The target is an HPt domain-containing protein from Alphaproteobacteria.

Target sequence: MKVRLSLNQRYGVYLENDPMPHHPSPIDHTHLDNFTGGDKALQDEVIDIFIKNAPNYFAALETSSPQDWRTALHRLKGAARSIGAKPLALLAQTAEKAEPKDYEAHRCALRQEIARLKSTIAR

Starting minibinder sequence: MKNFKVKEIKVEVEGNIFFLILDIYINGEELSPEFLMPVGKNSKKALKQIRKYAEEDLEEIFDLSNEENKKAFDEIMKEVDKTIDKAAQ

Predicted starting complex, target first:
């Protein structure tokens, strides 16, 4: 069992409305604001393009090769840091050091964080 | 001892977003870190931050106590700076 919640369960379903704000934000919007000069349309575009590329990052993680695994995570970590997706970047950094027996657990954690990031954007 | 090869350092564009892409080979193994850079009025700040992230990523790959690795690292970062400067124009 990965998730244990107490107070958060009183506020209902997160998938269709709004994620509970007590989690760290998937995106550091101060980072994005600095990155884009306050251009909100550009911020949305950066995130949309990152999400469009997410399947490519995950396709590369479908490997049992430690070298291919490290290569894929260097790519994901850099892209995530670029857009201020700090929780995702930390997960990628941690996964980079994993042994092959733990790769699937790390893929799962990375997928969950990407899904959380997508739900924040709402489209 | 190790064979370092910089195959390509480039910028690709999608909409108003630049991708900084580093294709580096170490003993024939590819490392392709990529970073997203927006086009905009604060691009110089973003380029400094992207350079810093690229530097940190490469420091995790290279043992910089090795003199040959340090020379390769320094050359890669010089090429990153050139590529970023061209993209900022």

All structures and outcomes described here are computed predictions, and none has been checked by experiment.

## Glu29Asp

The Glu29Asp mutation, in strand 3 of the binder, is computed to be neutral. Glu29 rests against target Gln67, whereas the shorter aspartate forms a salt bridge with target Arg70. Binder Asn42 also loses its contact with target Gly37. The new charge pair brings no evident net benefit, and the starting design is kept.

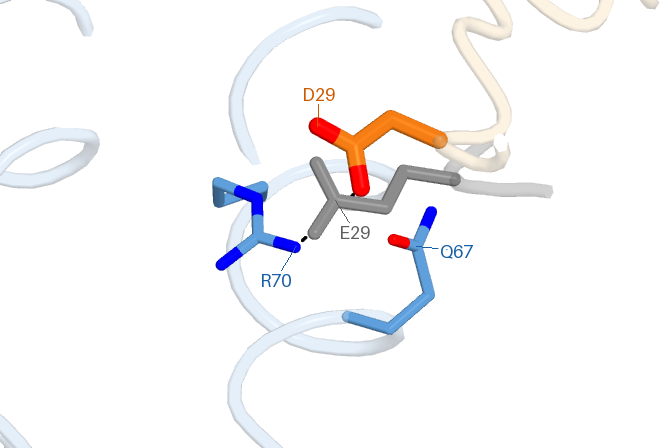
Glu29Asp with the old binder laid onto the new pose, showing the old side chain in gray, the new one in orange, and target Gln67 and Arg70 in blue. The close-ups each come from a single predicted structure, whose polar contacts are dashed; the discussion ignores those that don't recur across predictions.

## Phe35Ser

Phe35Ser, in binder strand 3, gives a predicted loss and is discarded. The binder's phenylalanine lies against target Gly78, but the serine variant cannot be placed reliably on the target. A glycine leaves an open patch on a helix that a broad ring can cover, and serine is probably too small and polar to do so.

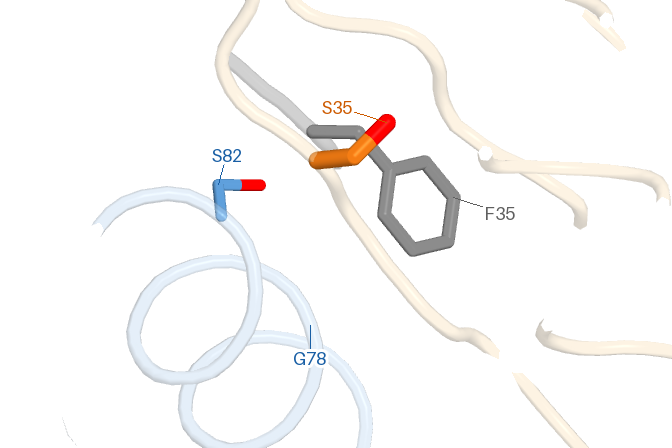
Binder Phe35Ser with target Gly78 and Ser82.

## Phe35Thr

Phe35Thr, at the same binder position, is inferior to the starting design by the score. The model again finds no dependable arrangement of the complex. Threonine has a methyl group that serine lacks, but offers far less surface than the ring that covers target Gly78. Both results suggest a need for nonpolar bulk, and phenylalanine stays.

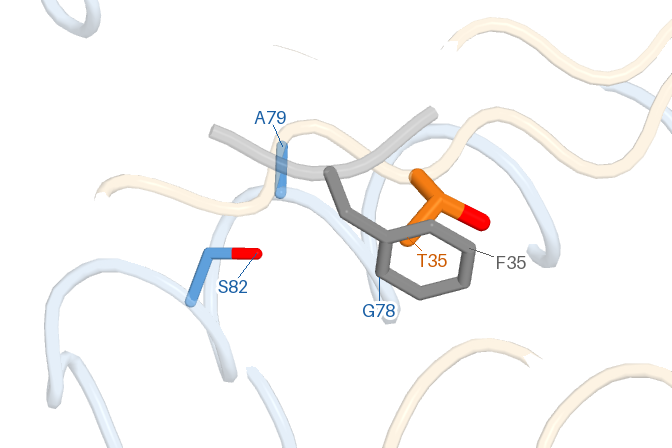
Binder Phe35Thr laid onto the earlier design's pose, with target Gly78, Ala79 and Ser82.

## Pro38Val

Pro38Val, further along binder strand 3, is computed to be unfavorable and is not kept. Proline contacts target Phe35 and Leu42, while the position of the valine variant on the target is uncertain. Since valine is also nonpolar, the loss may reflect the shape of the proline ring or its restraint on the backbone.

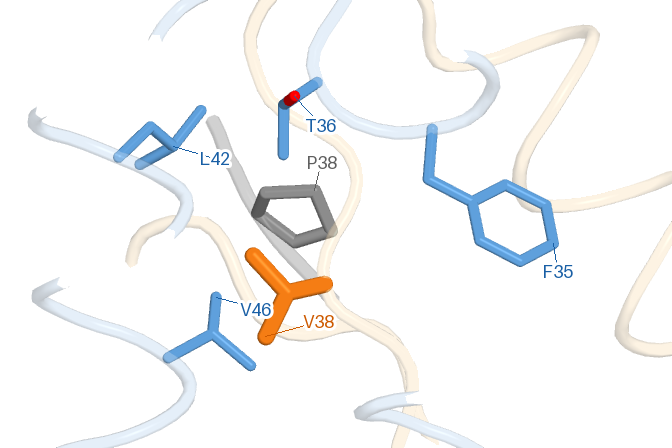
Pro38Val with target Phe35, Thr36, Leu42 and Val46.

## Asp57Lys

With Asp57Lys, in binder helix 1, the modelled interface deteriorates. Asp57 touches and hydrogen-bonds to target His74 and forms a salt bridge with target Lys77. The variant yields no trustworthy binding geometry. A likely cause is that the charge reversal turns attraction to Lys77 into repulsion and removes a hydrogen-bond acceptor. Aspartate is retained.

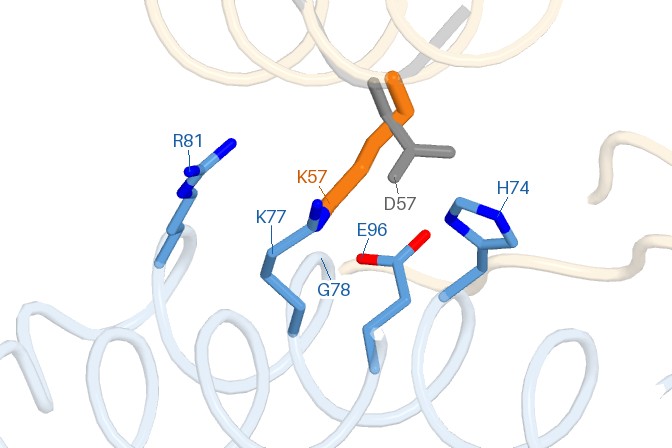
Asp57Lys laid onto the earlier design's pose, with target His74, Lys77, Gly78, Arg81 and Glu96.

## Glu29Tyr

Glu29Tyr, in binder strand 3, leaves predicted affinity about the same and is not adopted. Tyrosine only grazes target Gln67, against which glutamate packs. Binder Asn42 loses contact with target Gly37, and binder Asp57 loses its hydrogen bond to target His74. As both a short acid and a large aromatic are tolerated, position 29 appears to contribute little.

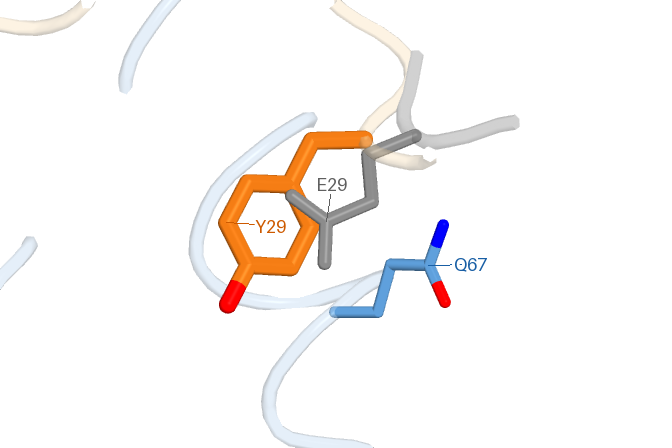
Glu29Tyr with target Gln67, the old binder laid onto the new pose.

## Glu34Asp

The Glu34Asp variant, altered in binder strand 3, is level with the starting design by the score. Aspartate preserves the hydrogen bond to target Tyr57, the packing against target Tyr57 and Arg75, and the main-chain hydrogen bond with target Ala79. It adds a salt bridge to Arg75, while binder Asn42 loses contact with target Gly37. Either acid seems to suit this site, and glutamate stays.

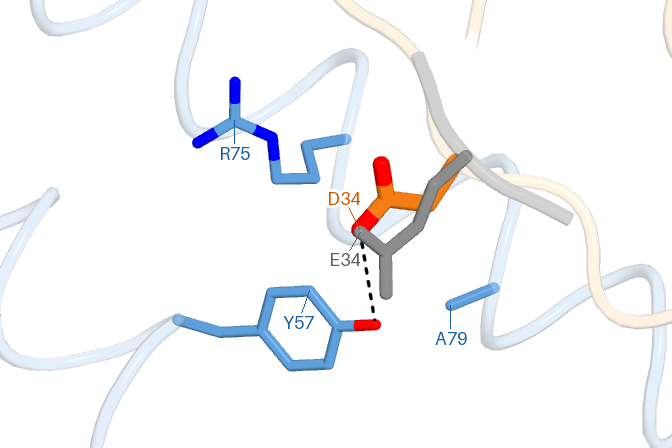
Glu34Asp with target Tyr57, Arg75 and Ala79.

## Glu14Gln

Glu14Gln, in binder strand 1, produces a large predicted gain, and this variant becomes the best design so far. Both side chains lie against target Ile49, so the contacts do not explain the difference. One possibility is that a neutral amide costs less than a charged carboxylate to withdraw from water beside a hydrophobic residue.

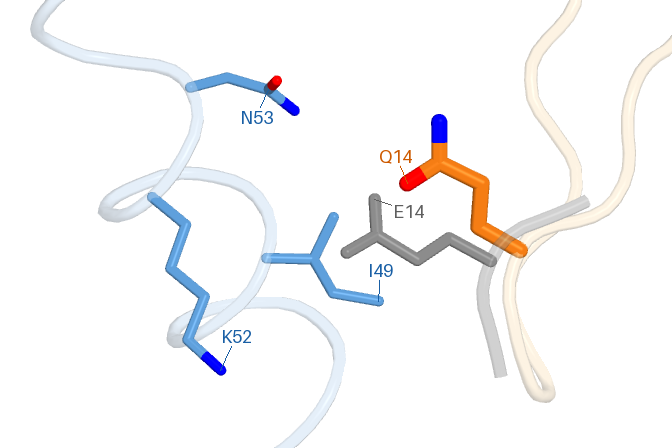
Glu14Gln with target Ile49, Lys52 and Asn53.

## Glu60Arg

Adding Glu60Arg to helix 1 of the Gln14 design makes predicted affinity much lower, and the mutation is dropped. Glu60 forms salt bridges with target Lys77 and Arg81, whereas arginine brings a positive charge close to Lys77. Binder Asp57 also loses its hydrogen bond and packing with target His74, and binder Leu36 separates from target Ile83.

Binder Glu56 and Asp57 gain salt bridges to target Arg81, and binder Glu29 now touches target Arg70, but these do not compensate. As at position 57, a positive charge appears poorly suited to this basic surface.

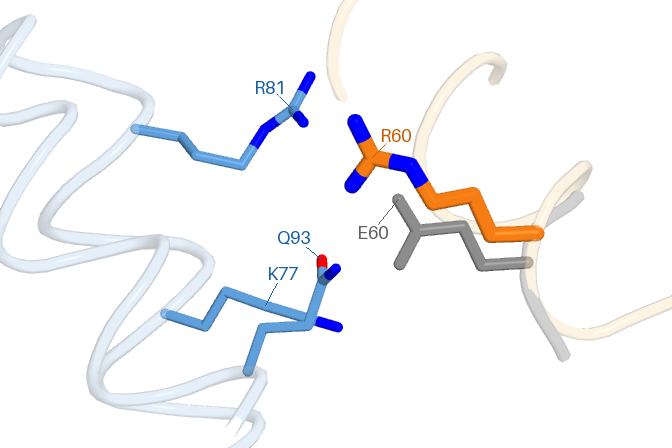
Glu60Arg with target Lys77, Arg81 and Gln93.

## Met37Arg

Met37Arg, in binder strand 3, is computed to be strongly unfavorable relative to the best design so far and is discarded. Methionine and arginine both contact target Phe35, so no lost contact accounts for the result. The cost may come from holding a charged group beside that nonpolar ring and in the vicinity of target Arg81.

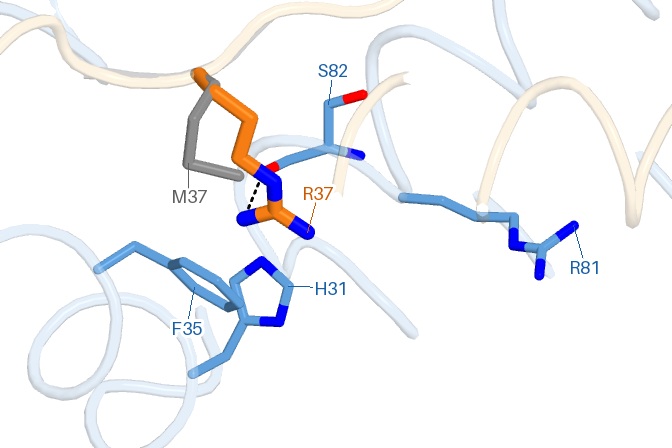
Met37Arg with target His31, Phe35, Arg81 and Ser82.

## Ser32Gly

Ser32Gly, also in binder strand 3, causes a large predicted loss, so serine is kept. Serine only brushes target Thr71 and Arg75, and glycine makes similarly marginal contact with target His74 and Arg75. Binder Asp57 even gains a salt bridge to target Lys77. The contacts leave the loss unexplained, although the flexibility of glycine could destabilize a strand that carries much of the interface.

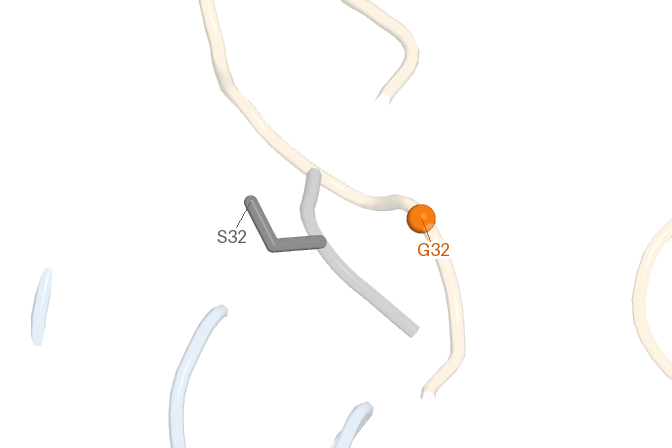
The binder site of Ser32Gly, with no target residue near enough to be drawn.

## Met37Val

With Met37Val, in binder strand 3, the modelled interface improves, and the mutation is carried forward alongside Glu14Gln. Valine meets target Phe35 as methionine does, so the gain has no obvious source in the contacts. Valine is uncharged, favors strand conformations and has little side-chain freedom to lose on binding, any of which might help.

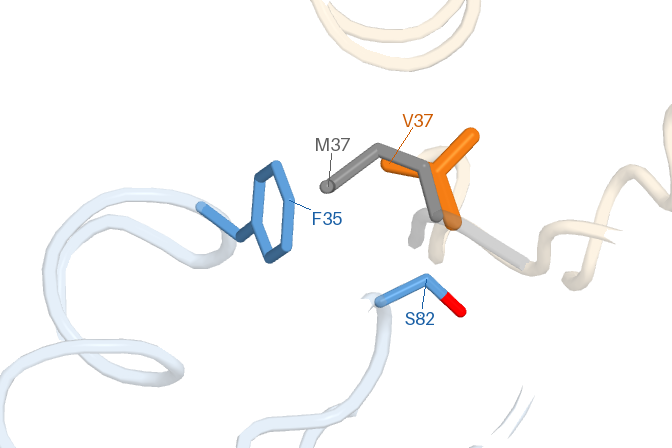
Met37Val with target Phe35 and Ser82.

## Pro33Ser

The Pro33Ser variant, changed in binder strand 3, is superior by the score and becomes the best design so far. Proline rests against target His74, while serine hydrogen-bonds to it. Nearby, binder Glu30 gains packing against target Thr71, and binder Ser32 gains both packing and a main-chain hydrogen bond with target Arg75. Removing the proline ring may let this segment settle closer to the target helix, so the gain need not come from the serine's own bond alone.

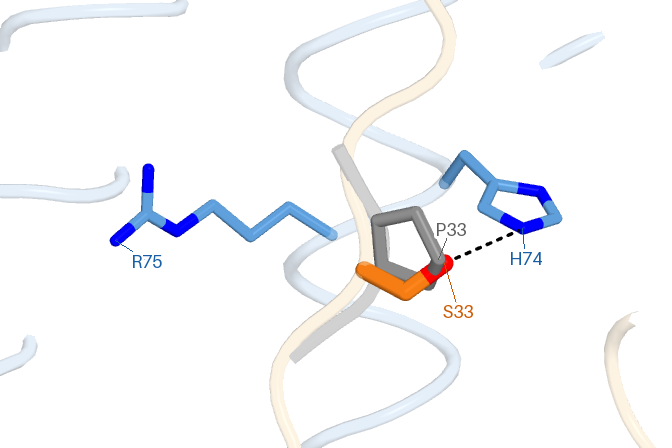
Pro33Ser with target His74 and Arg75.

## Val37Gln

Val37Gln, made in the binder that now carries Ser33, gives neither a predicted gain nor a loss. In this background valine has no persistent target contact, while the longer glutamine reaches target Phe35. Tolerance of glutamine suggests that neither branching nor hydrophobicity is essential here, and that arginine may be disfavored for its charge or greater length. Valine remains.

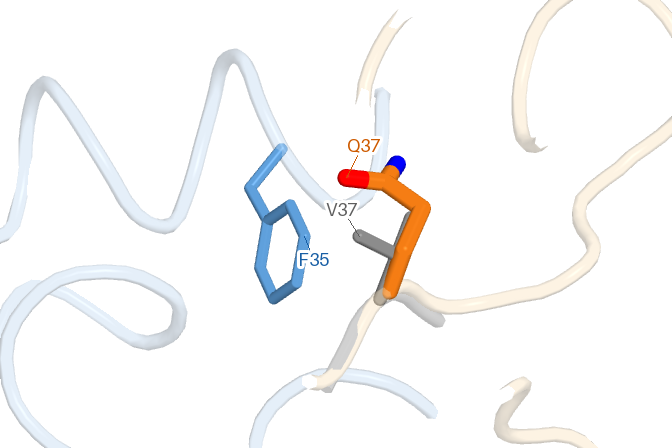
Val37Gln with target Phe35.

## Ile17Val

Ile17Val, in binder strand 2, is computed to make little difference and is not carried forward. The smaller valine maintains contact with target Val46 and Ile49. Binder Pro38 gains contact with target Phe35, while binder Leu36 loses contact with target Val46. This hydrophobic patch seems to accommodate either branched side chain.

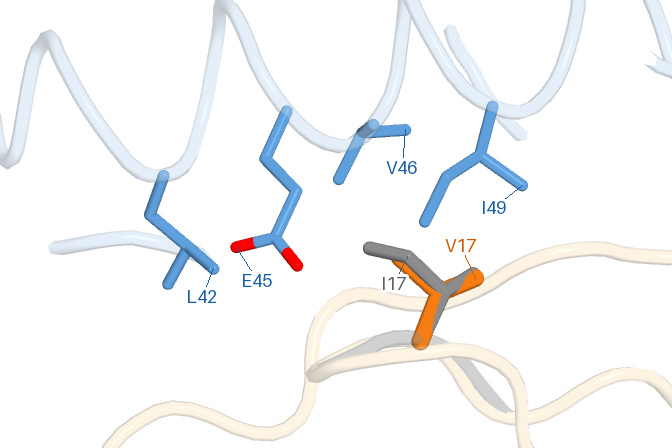
Ile17Val with target Leu42, Glu45, Val46 and Ile49.

## Asn16His

After Asn16His, in the loop between binder strands 1 and 2, predicted affinity is essentially unchanged. Histidine reproduces the packing and the backbone and side-chain hydrogen bonds that asparagine makes with target Glu45, and binder Pro38 gains contact with target Phe35. Both residues can donate a hydrogen bond to a carboxylate, which probably explains their equivalence. Asparagine is retained.

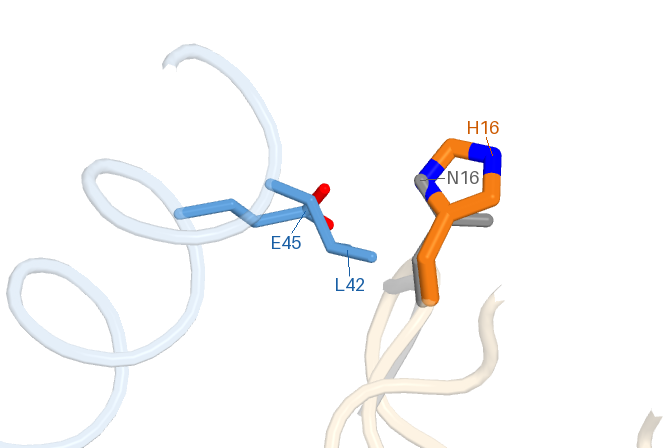
Asn16His with target Leu42 and Glu45.

## Thr83Val

Thr83Val, in binder helix 2, is comparable by the score to the best design so far and is not adopted. Neither residue makes lasting contact with the target. Exchanging a hydroxyl for a methyl group at such a position would be expected to matter little to the interface.

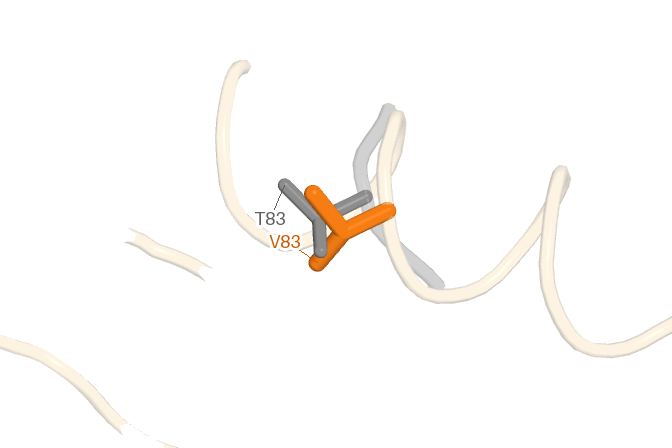
The binder site of Thr83Val, with no target residue near enough to be drawn.

## Final design and target preferences

The best design overall combines Glu14Gln, Pro33Ser and Met37Val. It is far superior to the starting design by the score, and its interface is predicted with confidence.

Final sequence: MKNFKVKEIKVEVQGNIFFLILDIYINGEELSSEFLVPVGKNSKKALKQIRKYAEEDLEEIFDLSNEENKKAFDEIMKEVDKTIDKAAQ

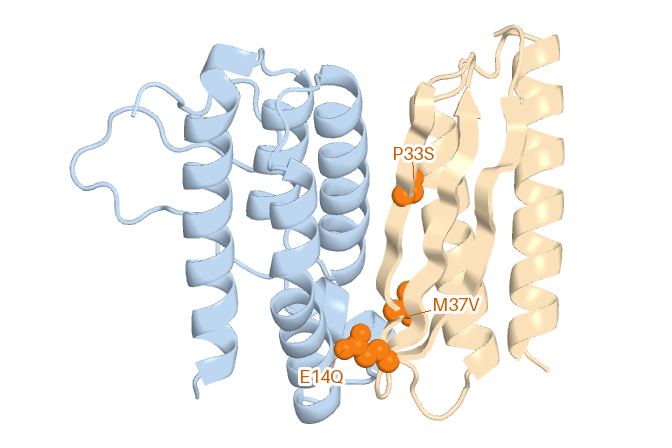
The whole final complex, with the target in pale blue, the binder in pale orange and the side chains that differ from the start as orange spheres.

The predictions favor a binder that lays strand 3 closely along the target's helices. Binder Phe35 covers target Gly78 and Ser82, and binder Pro38 meets target Thr36, Leu42 and Val46. Between them, binder Leu36, which no variant tests, sits among target Val46, Phe50, Ala79 and Ile83. On the polar part of the strand, the model favors serines at positions 32 and 33, facing target Arg75 and His74, and accepts either acid at 34, facing target Tyr57 and Arg75.

Beside target Ile49, the predictions prefer neutral glutamine to glutamate at binder position 14, and in the final complex this residue also hydrogen-bonds to target Asn53. A branched hydrophobic residue suits binder position 17, and a hydrogen-bond donor at 16 suits target Glu45. Binder helix 1 is best served by acids at 57 and 60, opposite target His74, Lys77 and Arg81. Binder position 37 accepts valine or glutamine, while 29 and 83 tolerate the mutations tried.

The binder changes that the predictions disfavor are positive charge at 37, 57 or 60, a small polar residue at 35, glycine at 32, and valine in place of the proline at 38.